# Substitutions in a minibinder against methylmalonyl-CoA epimerase

The target is methylmalonyl-CoA epimerase from Chloroflexota.

Target sequence: MPFKIDHIAIVVENIEDALHVYRDALGLPLERIEDVPIEGVRTAFLPLPNGGGEIELVQPTQPDTGVAKFLRKRGEGIHHICLTVNDIEAAMRTLSARGLQVLEETPRLGAQGQKYVFIHPKSAHGVLLELYEKPE

Starting binder sequence: RRRRRGNITFDELMEYIDDNYLFLYYFFSERELKRLVRLFLREIGASLSDDATYDEIAEAFVQFAFRRRRRR

The predicted pose of the binder on its target:
Amino acid sequence: MPFKIDHIAIVVENIEDALHVYRDALGLPLERIEDVPIEGVRTAFLPLPNGGGEIELVQPTQPDTGVAKFLRKRGEGIHHICLTVNDIEAAMRTLSARGLQVLEETPRLGAQGQKYVFIHPKSAHGVLLELYEKPE
Amino acid sequence: RRRRRGNITFDELMEYIDDNYLFLYYFFSERELKRLVRLFLREIGASLSDDATYDEIAEAFVQFAFRRRRRR
């Protein structure tokens, strides 16, 4: 079952402007910024202290991406919350049995081989939830 | 809620998705979603209940779309 926040993704119009809040006012360190041209986004990663996960600021860099559409229709704000689990297949079975809609039939693989799934936001009061597998 | 016209149109479902199912754009480009909506309406649209709400139709579309997503 979920045991940590891995990250909170926040869609912003401009990362540098948002850093005035998250880095400068809140004091979170900026670990890195990555451009992901294939996905048309730029992401800033700001870890929380004591292993508390991280803030990910996501800026669209192309107008035809889904993140750009989200920004145009909803504005800036939280996009999704990712929680860690130690056994993704067991979590999928347990959560489905408890009435949540897991969007994928099988886990997908991230760039580093980590397994993940998403939960339909109607199951979580409008929040798009992501589960990452991180053993122990 | 457009029940007096029979089958939901492409424009009606796209508008409902944009207003209420914006999370789909995390998983699909707009071009992909439009393609999937057209396919969904062609293959499933006539079998939808006459009294289905827009939300029930959108939920059926979500299941349709994720079944056609690339597997890992």
């Amino acid at each position: 079952m979920p045991f940590k926040i891995d990250h909170i993704a926040i869609v912003v119009e401009n990362i540098e402007d948002a850093l005035h809040v998250y880095r400068d006012a809140l004091g979170l360190p900026l670990e890195r910024i990555e451009d992901v041209p294939i996905e048309g986004v730029r992401t800033a990663f700001l870890p929380l202290p004591n292993g508390g996960g991280e803030i990910e600021l996501v800026q669209p860099t192309q107008p035809d991406t889904g993140v750009a559409k989200f920004l145009r229709k909803r504005g800036e704000g939280i996009h999704h919350i990712c929680l860690t689990v130690n056994d993704i297949e067991a979590a999928m079975r347990t959560l489905s049995a408890r009435g949540l809609q897991v969007l994928e039939e099988t886990p997908r693989l991230g760039a580093q081989g980590q397994k993940y799934v998403f939960i339909h936001p109607k199951s979580a009061h409008g929040v798009l939830l992501e589960l990452y597998e991180k053993p122990e | 809620r457009r029940r007096r016209r029979g089958n939901i149109t492409f424009d009606e479902l796209m508008e409902y998705i944009d207003d209420n199912y914006l999370f789909l754009y995390y998983f699909f480009s707009e071009r992909e979603l439009k393609r999937l909506v057209r396919l969904f309406l062609r293959e499933i649209g006539a079998s939808l209940s006459d009294d289905a709400t827009y939300d029930e139709i959108a939920e059926a579309f979500v299941q349709f779309a994720f079944r056609r997503r690339r597997r890992r």

All structures and effects on binding described here are computed, and none has been tested by experiment.

## R69W

Binder Arg69, in the C-terminal loop, forms a salt bridge with target Glu104 but also lies against the like-charged target Arg108. Replacing it with tryptophan is predicted to be neutral.

Trp69 rests against target Arg108 and Tyr116 and makes a backbone hydrogen bond with Arg108. The new contacts and relief from repulsion may just offset the lost salt bridge. The starting design remains the current lead.

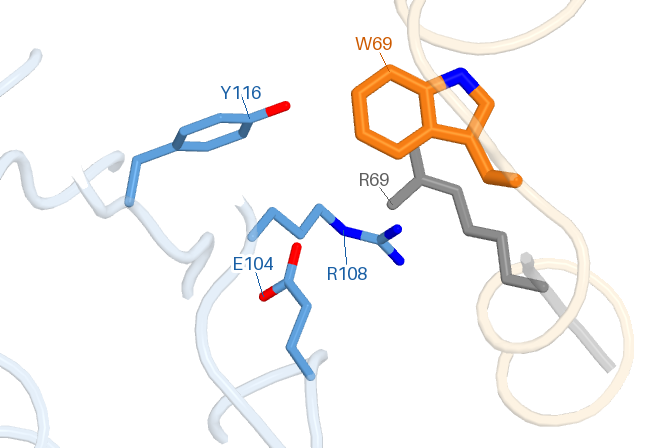
R69W beside target Glu104, Arg108 and Tyr116, with the old side chain in gray, the new one in orange and target residues in blue. Throughout, dashed lines are the polar contacts of just the one model drawn; some don't hold up in repeat predictions, and the text doesn't count them.

## L22F

Leu22, in binder helix 2, sits against target Phe70, Lys73 and Arg74. With phenylalanine here, predicted binding is weaker.

The ring keeps those partners and adds target Lys69, but its neighbors shift: binder Tyr25 leaves target Gly66, and binder Tyr26 trades target His80 and Phe118 for Phe70 and Leu128. The extra bulk probably disturbs the seating of the helix, and Leu22 stays.

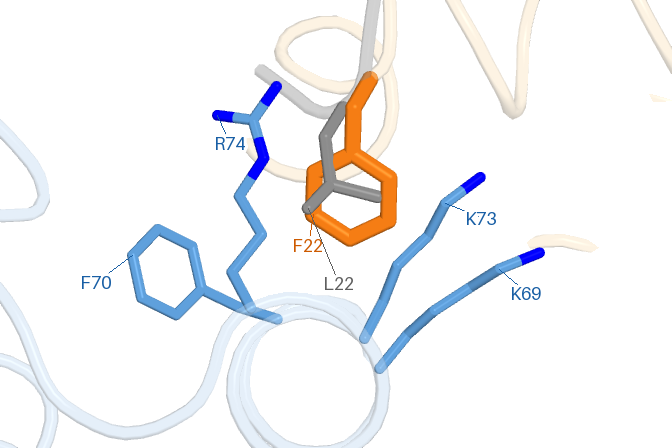
L22F with target Lys69, Phe70, Lys73 and Arg74.

## F66Y

Phe66, in binder helix 4, contacts target Leu103 and Glu104. Adding a hydroxyl to make tyrosine leaves predicted binding essentially unchanged.

Tyr66 retains both contacts and hydrogen-bonds to Glu104, while binder Arg70 loses its backbone hydrogen bond to target Arg108. Exchanging one bond for another may bring little net gain. The substitution is not kept.

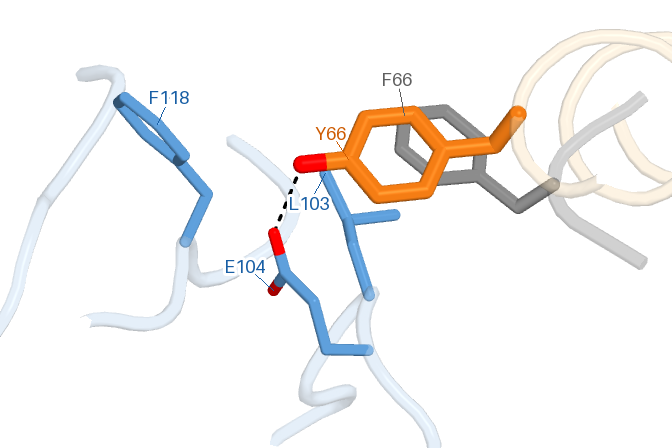
F66Y with target Leu103, Glu104 and Phe118.

## Y25K and R71K

Tyr25, in binder helix 2, lies against target Gly66 and Lys69, while Arg71 in the binder's tail has no lasting partner. Changing both to lysine is expected to have little effect on affinity.

Lys25 still contacts target Lys69, now with like charges close together, and Lys71 only grazes target Arg108. Binder Asp18 also loses its salt bridge to Lys69. The contacts do not explain why this is tolerated. The current lead is unchanged.

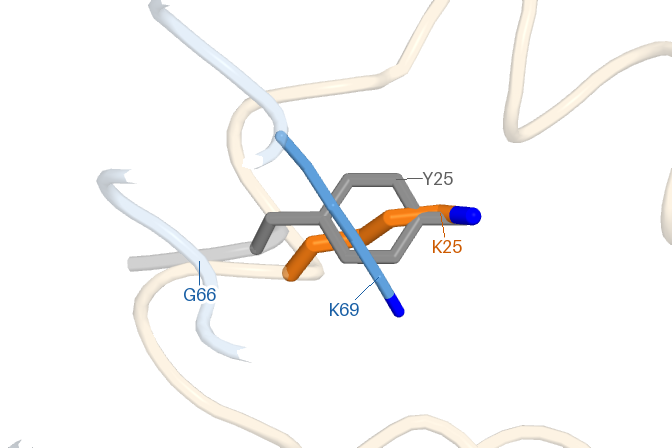
Y25K with target Gly66 and Lys69.

## F23R and E30Q

Phe23, in binder helix 2, nestles against target His120 and Pro121, and Glu30, in helix 3, pairs with target Lys69. The variant carrying arginine and glutamine at these positions is strongly disfavored by the calculation.

The binder can no longer be placed reliably, so there are no new contacts to interpret. Putting a charge into a largely nonpolar site is a plausible cause, though losing the Glu30 charge could contribute. Both substitutions are dropped.

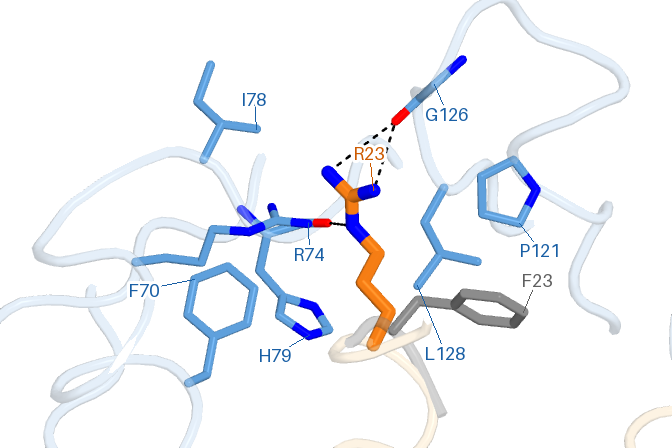
F23R with nearby target residues, including Phe70, His79, Pro121 and Leu128.

## E30L and R67P

Here leucine replaces binder Glu30, the partner of target Lys69, and proline replaces Arg67 in binder helix 4, which forms a salt bridge with target Glu105. Together they are predicted to impair binding.

Leu30 only brushes target Asp64, and Pro67 hardly reaches Glu105. Both salt bridges disappear, as does the one between binder Arg69 and target Glu104. Lost charge pairing is a likely cost, and proline may also distort the end of the helix. Neither change is kept.

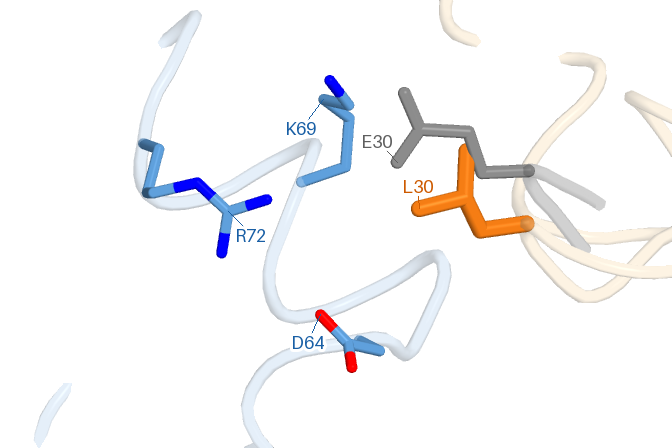
E30L with target Asp64, Lys69 and Arg72.

## D51E and Q63R

Asp51, in a binder loop, becomes glutamate, and Gln63, in helix 4, becomes arginine. Neither original residue touches the target consistently. The pair is predicted to improve binding.

The new side chains also lack lasting contacts, but binder Arg72 gains a salt bridge with target Glu39. An indirect effect on the tail is possible, although the contacts do not show how it would arise or which substitution matters. This variant becomes the current lead.

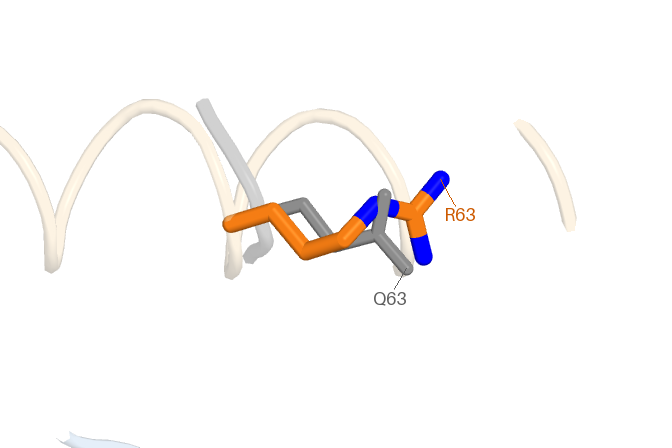
Q63R, with no target residue close enough to be drawn.

## S29N and F66I

Ser29, in the loop after binder helix 2, skims target Gly66, and binder Phe66 now contacts only target Leu103. Substituting asparagine and isoleucine, respectively, is expected to enhance affinity.

Asn29 settles against target Thr65, and Ile66 meets both Leu103 and Glu104, although binder Phe27 loses touch with target Leu128. A closer fit at either site could account for the gain. Both substitutions join the current lead.

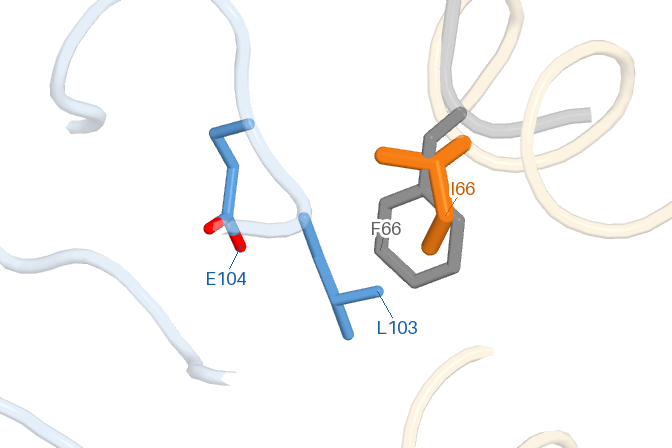
F66I with target Leu103 and Glu104.

## Y26A

Tyr26, in binder helix 2, reaches target His79, His80 and Phe118. Trimming it to alanine is favored by the calculation.

Ala26 makes only glancing contact with target His79 and Leu128, while binder Glu30 gains a salt bridge to target Arg72. The tyrosine may have crowded this site, or buried its hydroxyl without a good partner: a residue can touch the target extensively and still be a liability. Ala26 is carried forward.

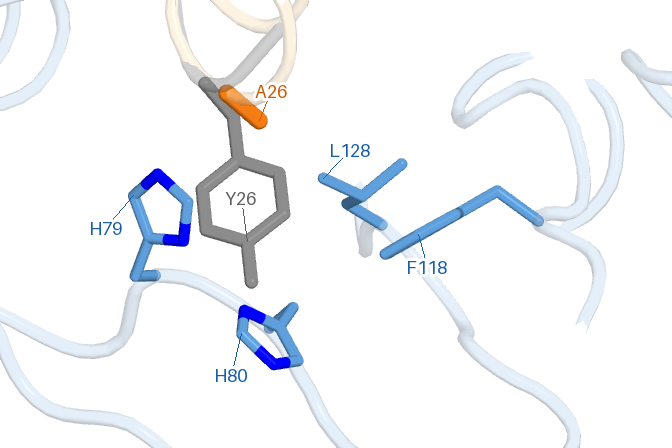
Y26A with target His79, His80, Phe118 and Leu128.

## E59A

In the current lead, Glu59 of binder helix 4 lies against target His120, hydrogen-bonds to it and forms a salt bridge with target Lys122. Alanine here is predicted to be deleterious.

Ala59 has no lasting contact, and nothing changes elsewhere, so the cost probably comes directly from losing the glutamate's reach and charge. Glu59 is retained.

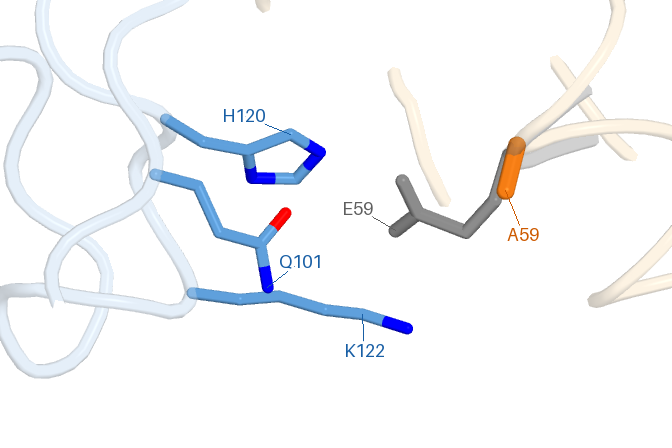
E59A with target Gln101, His120 and Lys122.

## F27I and R69Y

Phe27, in binder helix 2, spans target Leu103 and Phe118, while binder Arg69 pairs with target Glu104 beside Arg108. With isoleucine and tyrosine in their places, predicted binding is much weaker.

Ile27 reaches only Phe118. Tyr69 hydrogen-bonds to Arg108 but gives up the salt bridge, and binder Asn29 and Glu30 lose target Thr65 and Arg72, respectively. Since an aromatic residue at position 69 was tolerated earlier, suspicion falls on the shorter, branched Ile27, though its effect is not isolated. The current lead stands.

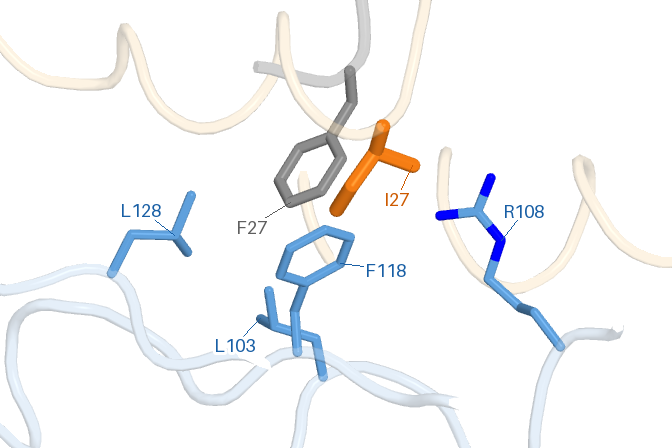
F27I with target Leu103, Arg108, Phe118 and Leu128.

## F23T and F28Y

Binder Phe23 now contacts target Leu103, His120, Pro121 and Leu128, whereas Phe28, in the loop after helix 2, scarcely meets target Gly66. Changing them to threonine and tyrosine is expected to reduce affinity sharply.

No dependable model of the complex emerges. Small, polar threonine probably cannot fill the space left by the ring. Both variants lacking Phe23 behave this way, which suggests an anchoring role, although each carries a second substitution. The two phenylalanines stay.

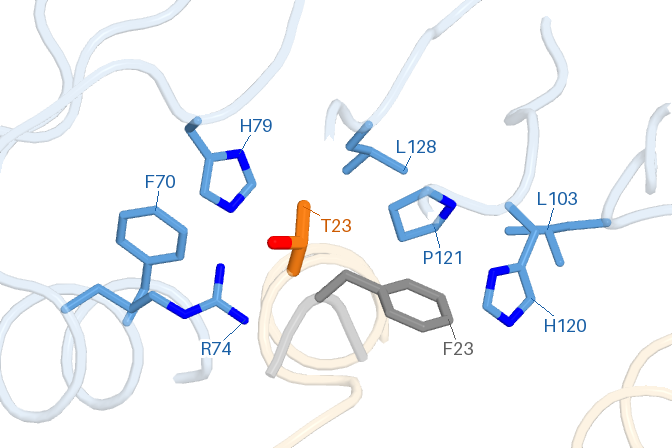
F23T with nearby target residues, including Leu103, His120, Pro121 and Leu128.

## Y21H

Tyr21, in the loop before binder helix 2, hydrogen-bonds to target Lys122. Histidine at this position is disfavored by the calculation.

His21 makes no persistent contact. Histidine can accept a hydrogen bond, but it is probably too short to reach where the tyrosine hydroxyl does. Tyr21 remains.

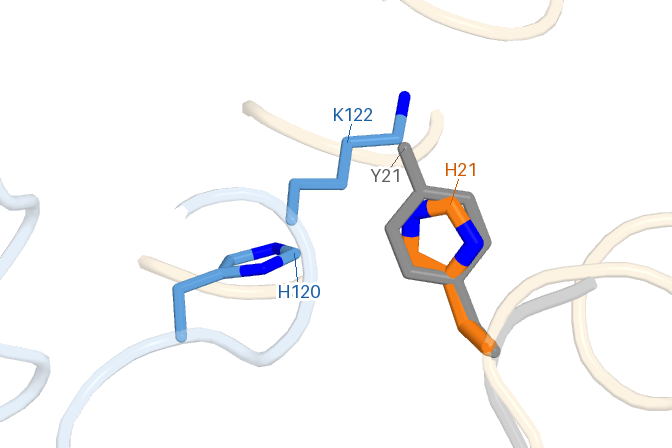
Y21H with target His120 and Lys122.

## E30W

Binder Glu30 forms salt bridges with target Lys69 and Arg72 in the current lead. Exchanging it for tryptophan is predicted to impair binding.

Trp30 makes a backbone-to-backbone hydrogen bond with target Asp64, but the salt bridges vanish, and binder Phe23 loses target Leu128. This single substitution suggests that the basic patch prefers an acidic partner, consistent with the variants containing E30Q and E30L. Glu30 is kept.

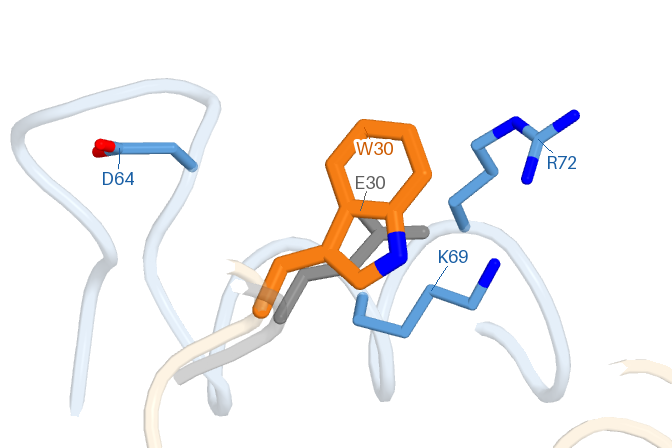
E30W with target Asp64, Lys69 and Arg72.

## A26H and N29D

Binder Ala26 lightly touches target His79 and Leu128, and binder Asn29 rests on target Thr65. Introducing histidine and aspartate, respectively, is predicted to be deleterious.

His26 presses against target His79, Phe118 and Leu128, while Asp29 keeps the Thr65 contact. As with tyrosine, a ring with polar atoms at position 26 may cost more than its contacts return, though the new charge at position 29 could also be responsible. Neither is adopted.

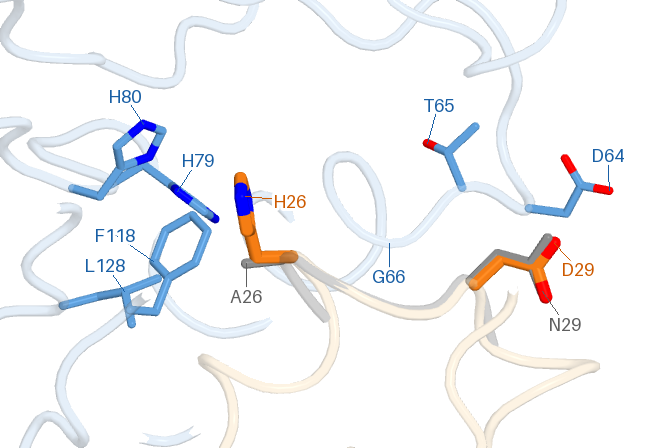
A26H and N29D with nearby target residues, including Thr65, His79, Phe118 and Leu128.

## L22E and I66Y

Binder Leu22, against target Phe70, Lys73 and Arg74, becomes glutamate. Binder Ile66, against target Leu103 and Glu104, becomes tyrosine. Predicted binding is far weaker.

Glu22 gains a salt bridge with Arg74 but leaves Phe70. Tyr66 adds a hydrogen bond to Glu104 and a backbone one to target Arg108, while binder Phe23 and Glu30 lose target Leu128 and Arg72, respectively. The new polar bonds apparently cannot repay these losses. Tyr66 was comparable to phenylalanine earlier, which points toward L22E, but giving up isoleucine may also matter. Both changes are discarded.

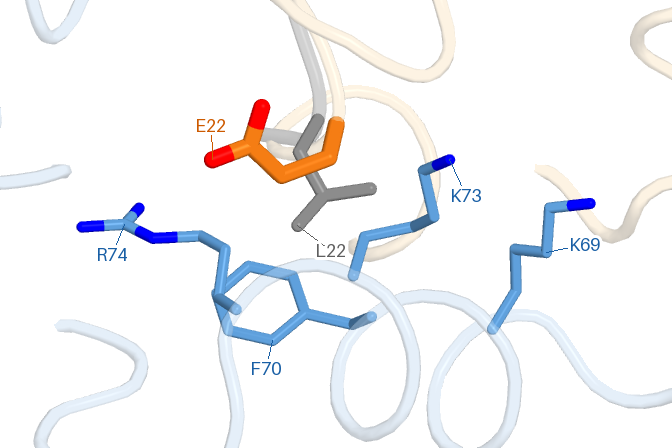
L22E with target Lys69, Phe70, Lys73 and Arg74.

## D19A and F27I

Asp19, in binder helix 1, forms a salt bridge with target Lys73, and binder Phe27 covers target Leu103 and Phe118. Replacing them with alanine and isoleucine is expected to reduce affinity greatly.

Ala19 loses the salt bridge and merely grazes target Arg74. Ile27 again misses Leu103, and binder Asn29 again leaves target Thr65. The repeated pattern implicates F27I, with a possible added cost from D19A. The variant is not carried forward.

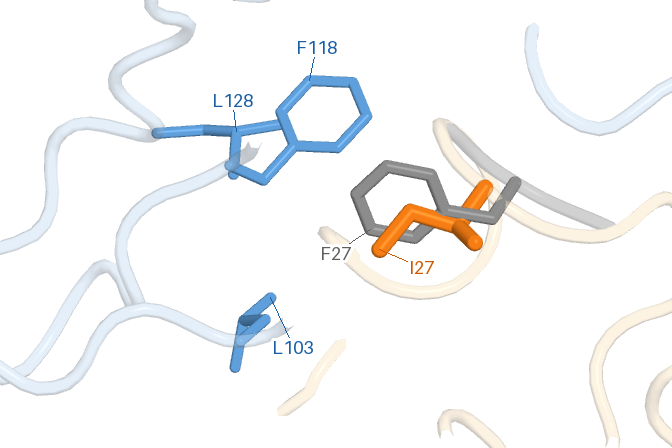
F27I with target Leu103, Phe118 and Leu128.

## The resulting design and the target's preferences

The best design carries Y26A, S29N, D51E, Q63R and F66I. Its predicted binding is far stronger than that of the starting design, and its interface is modeled with confidence.

Final binder sequence: RRRRRGNITFDELMEYIDDNYLFLYAFFNERELKRLVRLFLREIGASLSDEATYDEIAEAFVRFAIRRRRRR

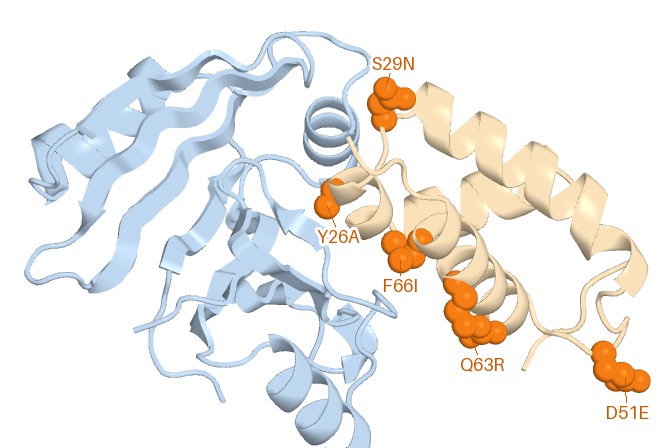
The whole final complex, with the target in pale blue, the binder in pale orange and side chains that differ from the start as orange spheres.

The predictions favor a hydrophobic face on binder helix 2: Leu22 against target Phe70, Phe23 among target Leu103, His120, Pro121 and Leu128, and Phe27 across target Leu103 and Phe118. The case for the two phenylalanines rests on paired substitutions. Beside them, a small side chain is favored at binder position 26. Asn29 and Ile66 are supported only as a pair, as are Glu51 and Arg63.

Around this face, the calculation favors polar partners for the target's basic residues: binder Glu30 for Lys69 and Arg72, binder Glu59 for His120 and Lys122, and binder Tyr21 for Lys122. Binder Asp18, Asp19, Asp55 and Arg67 add salt bridges whose individual value is unresolved, and positions 25, 69 and 71 appear to tolerate some change.

The predictions argue against replacing the rings at binder positions 23 and 27, adding bulk at 22 or 26, shortening Tyr21, or removing the acids at 30 and 59. They also suggest that a new hydrogen bond or salt bridge is a poor trade if it loosens the hydrophobic contacts.